Interviewer: The target is a carrier domain-containing protein from a Bacteroidota bacterium: MDKREIREFVVGLLKEKLLLFDISGDELNDKFDLVKSGLLDSMAFIDLIAETEEKYEIEIDFEKLADSPGFSTMGGLISFIINA

The starting nanobody, numbered sequentially rather than by an antibody scheme, is: QVQLVETGGGLVQTGGSLRLSCKASGRTDRVLAYGWFRQAPGKERDFVAKIGVIFGDTTYADSVKGRFTISRDNASNMVYLLMNNLKPEDTAVYYCAALVLIRLGPGIYGTRVYWGQGTQVTVSS

Predicted starting complex, target first:
């Protein structure tokens, strides 16, 4: 799996919310924070994590995730998934 | 499985303060939230407070808002409940709890709650 593929997967999961808030895929740069922006609440972020785990057949350590810098940004989340 | 051990209970006078501690060990990597519950004699176990692992977000029962503070140290897996301005109605056994995400099958997730043994808090008049 590479960074581009993971990004496309995550953007796909967010498609309805992106359309609702008129957010283009280009605005979802690595520094865009999925939770602090208000796009996702904490429950929706956990749902995103669960769908990612299913897609890539991984099990994410919530304690390590919480300690990861920028874990709720696009870049931070993608980096965490790659290194999982 | 998650093991939870509470400490810090005891006898305190009305208006006093007490801090409960909970040490979490075992398979803690899938814990979504830790919480405190309490059970007075002859009553059901009541929610007191919870803290989410990923975001640190907190929730309190109305009866304890502004008096109790839940906190957590991720490095030590310690969960705390600071109880200020204690009242006789706070008298109960306090239980630490862990809400754990479990995978039941492909795309199917559930939760399980693990409980500590409890610690007695008694608030005298």
């Amino acid at each position: 799996m590479d960074k581009r593929e993971i990004r496309e997967f995550v953007v796909g999961l967010l498609k309805e919310k992106l359309l609702l808030f008129d957010i283009s895929g280009d605005e979802l740069n690595d520094k865009f924070d999925l939770v602090k922006s208000g796009l996702l609440d904490s429950m929706a972020f956990i749902d995103l994590i669960a769908e990612t785990e299913e897609k890539y057949e991984i099990e994410i350590d919530f304690e390590k995730l919480a300690d990861s810098p920028g874990f709720s940004t696009m870049g931070g989340l993608i980096s965490f998934i790659i290194n999982a | 499985q998650v093991q939870l051990v509470e400490t810090g209970g005891g006898l305190v006078q009305t208006g006093g303060s007490l801090r409960l501690s909970c040490k979490a060990s075992g398979r803690t990597d899938r814990v979504l939230a830790y919480g405190w519950f309490r059970q007075a004699p002859g009553k059901e176990r009541d929610f007191v407070a919870k803290i989410g692992v990923i975001f640190g977000d907190t929730t309190y029962a109305d009866s304890v808002k502004g008096r109790f503070t839940i906190s957590r140290d991720n490095a030590s897996n310690m969960v705390y409940l600071l109880m200020n301005n204690l009242k006789p109605e706070d008298t109960a056994v306090y239980y630490c709890a862990a809400l754990v995400l479990i995978r039941l099958g492909p795309g199917i997730y559930g939760t399980r709650v693990y409980w500590g043994q409890g610690t007695q808090v008694t608030v005298s008049s």

Designer: Every structure and binding outcome here is a prediction, with no measurement behind it.

Interviewer: Would tyrosine in place of the binder's Phe55, in CDR2, leave binding unaffected?

Designer: No, predicted binding drops sharply. Phe55 rests against the target's Val35, Ser42, Phe45 and Phe71, whereas the variant has no reliable pose. This largely nonpolar patch may have trouble accommodating the added hydroxyl.

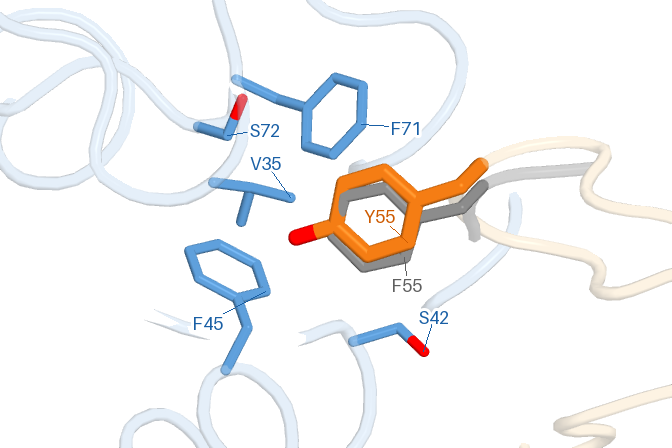
Tyrosine (orange) in place of Phe55 (gray), with target Val35, Ser42, Phe45 and Phe71 (blue). These views use one predicted model apiece and draw its polar contacts as dashes; the text follows the consensus of the predictions, so the two can differ.

Interviewer: Could you tell me whether aspartate in place of Leu99, in CDR3, improves affinity?

Designer: Yes, predicted affinity improves, and Asp99 joins the running best. Neither residue keeps a steady contact with the target, so the contacts don't explain the gain.

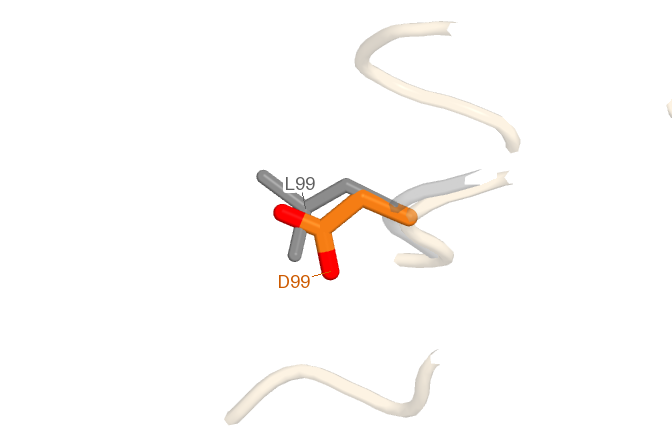
Aspartate in place of Leu99, with no target residue near enough to draw.

Interviewer: Does glutamate in place of Ile54, in CDR2, push affinity up or down?

Designer: Far down, as modelled. Ile54 nestles against the target's Phe62, Leu65 and Phe71, and with glutamate the binder cannot be placed with confidence. Burying a charge among those oily side chains is probably costly.

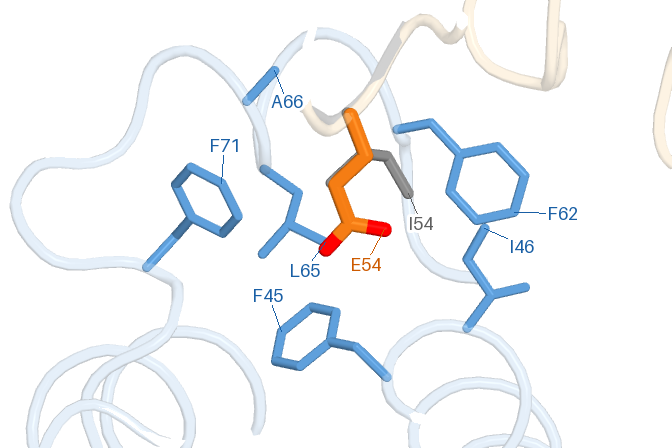
Glutamate in place of Ile54, overlaid on the earlier pose, with target Phe62, Leu65 and Phe71.

Interviewer: With asparagine in place of Gly107, in CDR3, is the binder worse than the running best?

Designer: No, it is predicted to bind about the same, so Gly107 stays. The hydrogen bond to target Glu54 comes from the binder's backbone and survives the mutation. Asparagine also leans against Glu54, to no evident benefit.

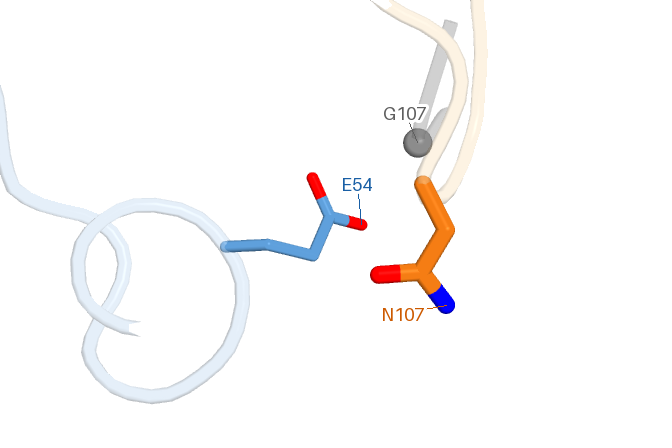
Asparagine in place of Gly107, with target Glu54.

Interviewer: Now that the binder carries Asp99, would tyrosine in place of Phe55 leave binding unaffected?

Designer: No, computed binding again falls steeply. No dependable pose replaces the fit of Phe55 against target Val35, Ser42, Phe45 and Phe71, which suggests a local problem that Asp99 cannot offset.

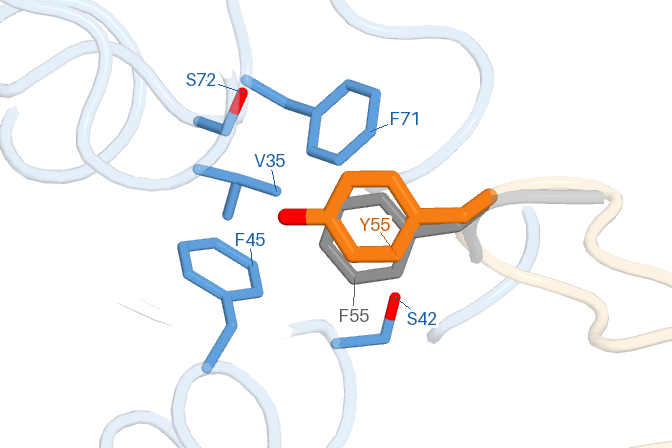
Tyrosine in place of Phe55, with target Val35, Ser42, Phe45 and Phe71.

Interviewer: Does tyrosine in place of the binder's Ile54 improve affinity?

Designer: No, predicted affinity drops a long way, and the pose becomes uncertain. Tyrosine is uncharged, so charge cannot be the only difficulty at this position. The site formed by target Phe62, Leu65 and Phe71 seems to prefer something both compact and nonpolar.

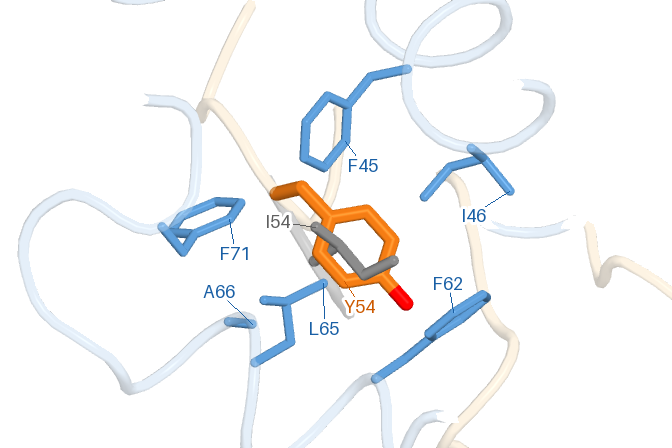
Tyrosine in place of Ile54, with target Phe62, Leu65 and Phe71.

Interviewer: Which way does alanine in place of Asp57, in CDR2, move affinity?

Designer: Down, in the prediction. Asp57 only grazes target Ser42, and alanine makes no lasting contact. A weak polar interaction with the serine hydroxyl may be lost, though that is thin evidence.

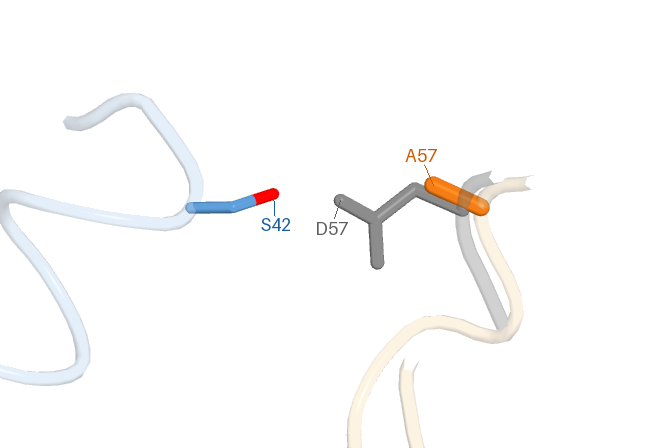
Alanine in place of Asp57, with target Ser42.

Interviewer: Is the binder worse with phenylalanine in place of Leu101, in CDR3?

Designer: No, it is predicted to bind far better, and this step gives the new running best. Leucine touches target Phe62, while the larger ring reaches Ala50 as well, plausibly filling spare nonpolar space. Elsewhere, binder Arg103 gains a salt bridge with target Glu53, and binder Tyr109 a hydrogen bond to target Asp47.

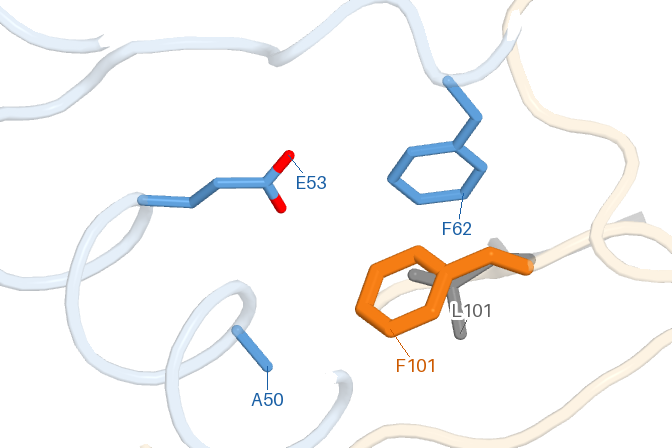
Phenylalanine in place of Leu101, with target Ala50, Glu53 and Phe62.

Interviewer: Is it true that serine in place of Arg103, in CDR3, would leave binding unaffected?

Designer: No, binding is expected to drop. In the running best, Arg103 pairs with target Glu53, while the short, neutral serine holds no contact. Binder Phe101 picks up target Ile46, but that apparently does not make up for the salt bridge.

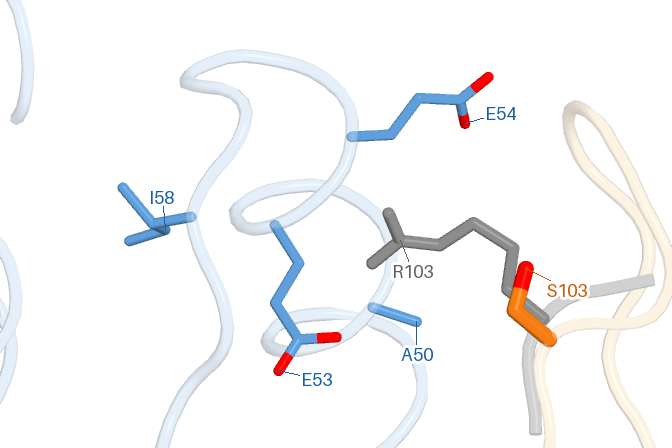
Serine in place of Arg103, with target Ala50, Glu53 and Glu54.

Interviewer: Can you say whether arginine in place of Tyr34, in CDR1, improves affinity?

Designer: No, predicted affinity is steady, and Tyr34 stays. Tyrosine just brushes target Glu63, and arginine finds no stable partner. Binder Tyr109 gains hydrogen bonds to target Glu54 and the Ala50 backbone. However, binder Thr28 and Asn74 lose theirs to Glu63, and binder Ile54 leaves target Leu65, so the changes may cancel.

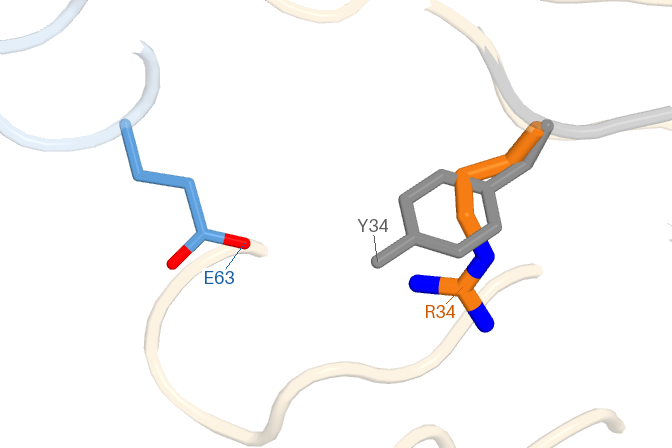
Arginine in place of Tyr34, with target Glu63.

Interviewer: In your opinion, does aspartate in place of the binder's Ile54 send affinity up or down?

Designer: Steeply down, by the prediction, with no trustworthy pose. Like glutamate, aspartate would bring a charge to where isoleucine meets target Phe62, Leu65 and Phe71, and shortening the side chain seems to offer no relief.

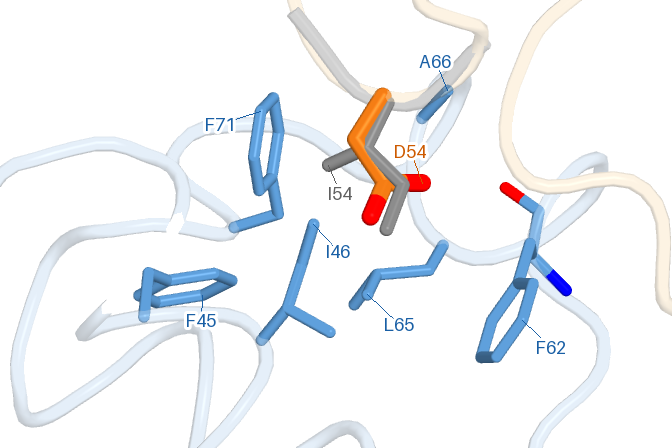
Aspartate in place of Ile54, overlaid on the earlier pose, with target Phe62, Leu65 and Phe71.

Interviewer: Does isoleucine in place of the binder's Phe55 make it worse than the running best?

Designer: No, it is predicted to bind better, and Ile55 is carried forward. It keeps the contacts with target Val35, Ser42, Phe45 and Phe71, so an aromatic ring is unnecessary. Binder Ile54 now reaches target Phe45, and binder Asp57 forms a hydrogen bond to target Ser42. Perhaps the smaller side chain lets the loop settle closer.

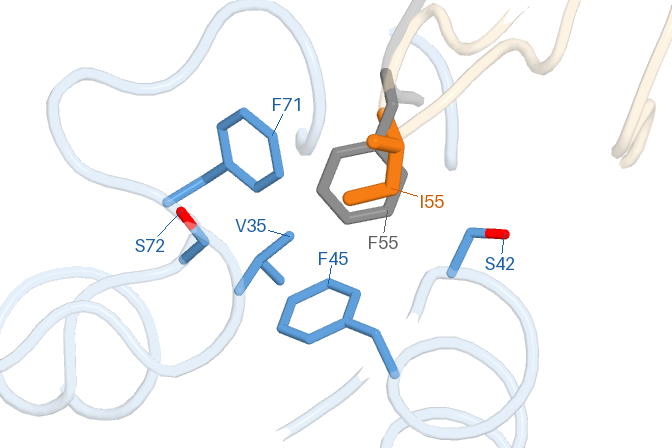
Isoleucine in place of Phe55, with target Val35, Ser42, Phe45 and Phe71.

Interviewer: Would binding be unchanged with asparagine in place of Arg30, in CDR1?

Designer: No, modelled binding falls heavily, and no convincing pose emerges. Arg30 forms a salt bridge with the target's Glu53, lies along its Glu59 and Phe62, and hydrogen-bonds to its Ile60 backbone. Asparagine probably lacks the reach and charge for that role.

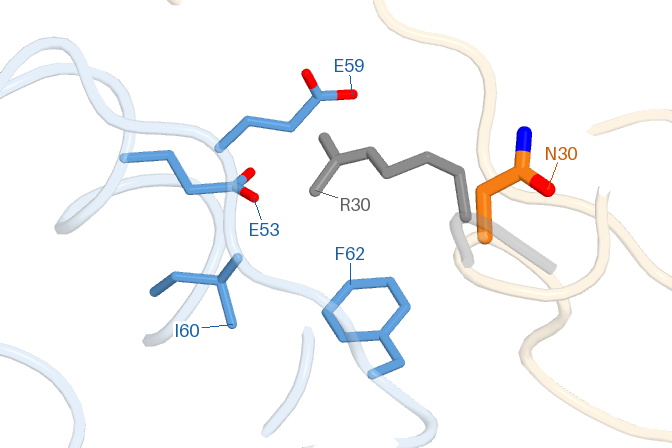
Asparagine in place of Arg30, with target Glu53, Glu59, Ile60 and Phe62.

Interviewer: Does affinity improve with serine in place of Thr28, in CDR1?

Designer: No, computed affinity holds level, so Thr28 remains. Both residues carry a hydroxyl and both hydrogen-bond to target Glu63, suggesting that threonine's methyl group adds little.

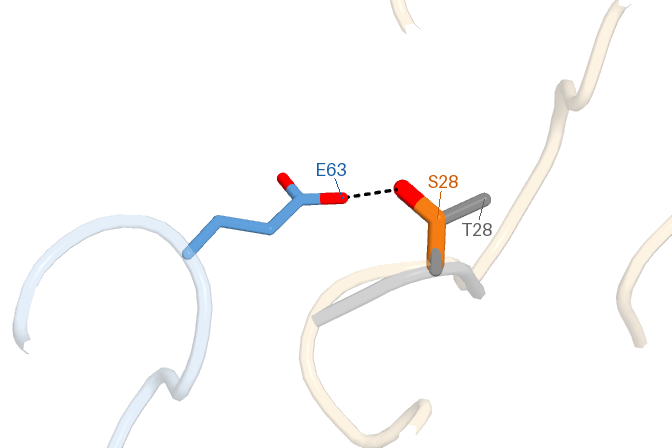
Serine in place of Thr28, with target Glu63.

Interviewer: Does tyrosine in place of Pro106, in CDR3, raise or lower affinity?

Designer: It lowers predicted affinity. Either residue only skims target Glu54, but binder Arg103 loses the salt bridge it makes with Glu54 in the running best. New packing of Arg103 against target Glu53, and binder Ile54 against target Ile46, seems not to compensate. Proline's rigidity may help shape the loop.

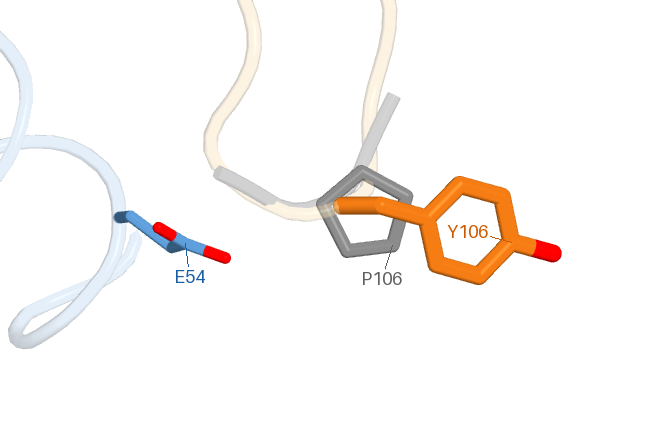
Tyrosine in place of Pro106, with target Glu54.

Interviewer: Is the binder worse than the running best with tyrosine in place of Leu32, in CDR1?

Designer: Yes, it is predicted to bind far worse, although tyrosine still meets target Ile46 and Phe62. Binder Tyr109 trades its hydrogen bond to target Asp47 for one to the target's Ala50 backbone, and binder Arg103 loses its own bond to that backbone. The bulkier ring may nudge CDR3 aside, but the contacts only partly explain so large a drop.

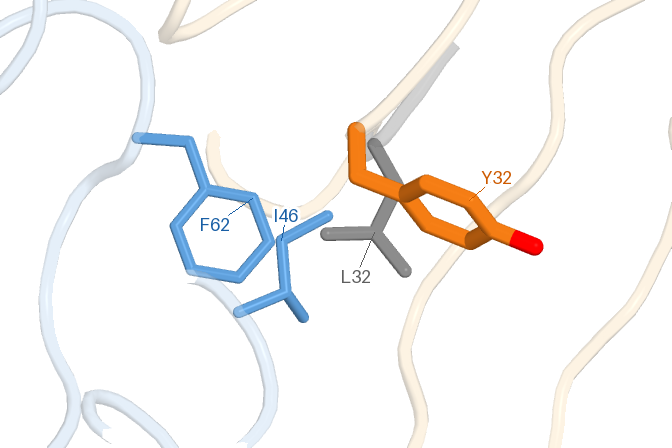
Tyrosine in place of Leu32, with target Ile46 and Phe62.

Interviewer: Which design is best overall?

Designer: The one with aspartate in place of Leu99, phenylalanine in place of Leu101 and isoleucine in place of Phe55. It is predicted to bind far better than the start, with a confidently modelled interface.

Its sequence is: QVQLVETGGGLVQTGGSLRLSCKASGRTDRVLAYGWFRQAPGKERDFVAKIGVIIGDTTYADSVKGRFTISRDNASNMVYLLMNNLKPEDTAVYYCAADVFIRLGPGIYGTRVYWGQGTQVTVSS

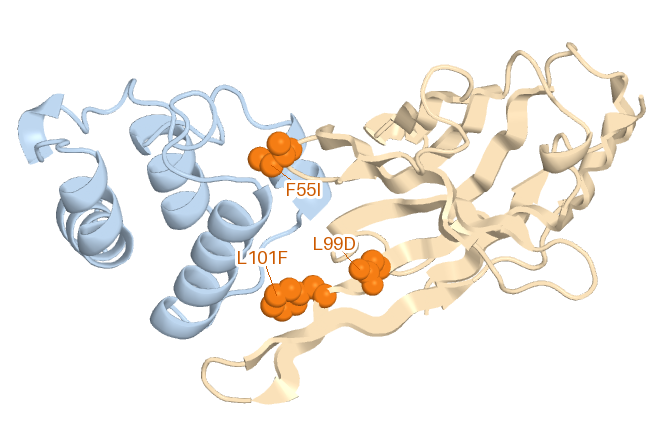
The final complex, with the target pale blue, the binder pale orange and the side chains that differ from the start as orange spheres.

Interviewer: What does this target want from a binder?

Designer: The predictions favor closely fitted nonpolar side chains over the target's Phe45, Ile46, Ala50, Phe62 and Phe71. On the binder, that means leucine at 32, isoleucine at 54 and 55, and phenylalanine at 101.

Around that core, they favor binder Arg30 and Arg103 facing the target's acidic Glu53 and Glu54, with binder Asp57 and Tyr109 hydrogen-bonding to target Ser42 and Asp47, respectively. Threonine or serine at binder position 28 suits target Glu63, which the framework's Arg72, Asn74 and Asn77 also engage, though no step tests those. Binder Asp99 and Pro106 are favored despite little or no direct contact.

In the binder, the predictions argue against acidic residues at 54, tyrosine at 32, 54, 55 or 106, alanine at 57, and short neutral replacements for Arg30 or Arg103.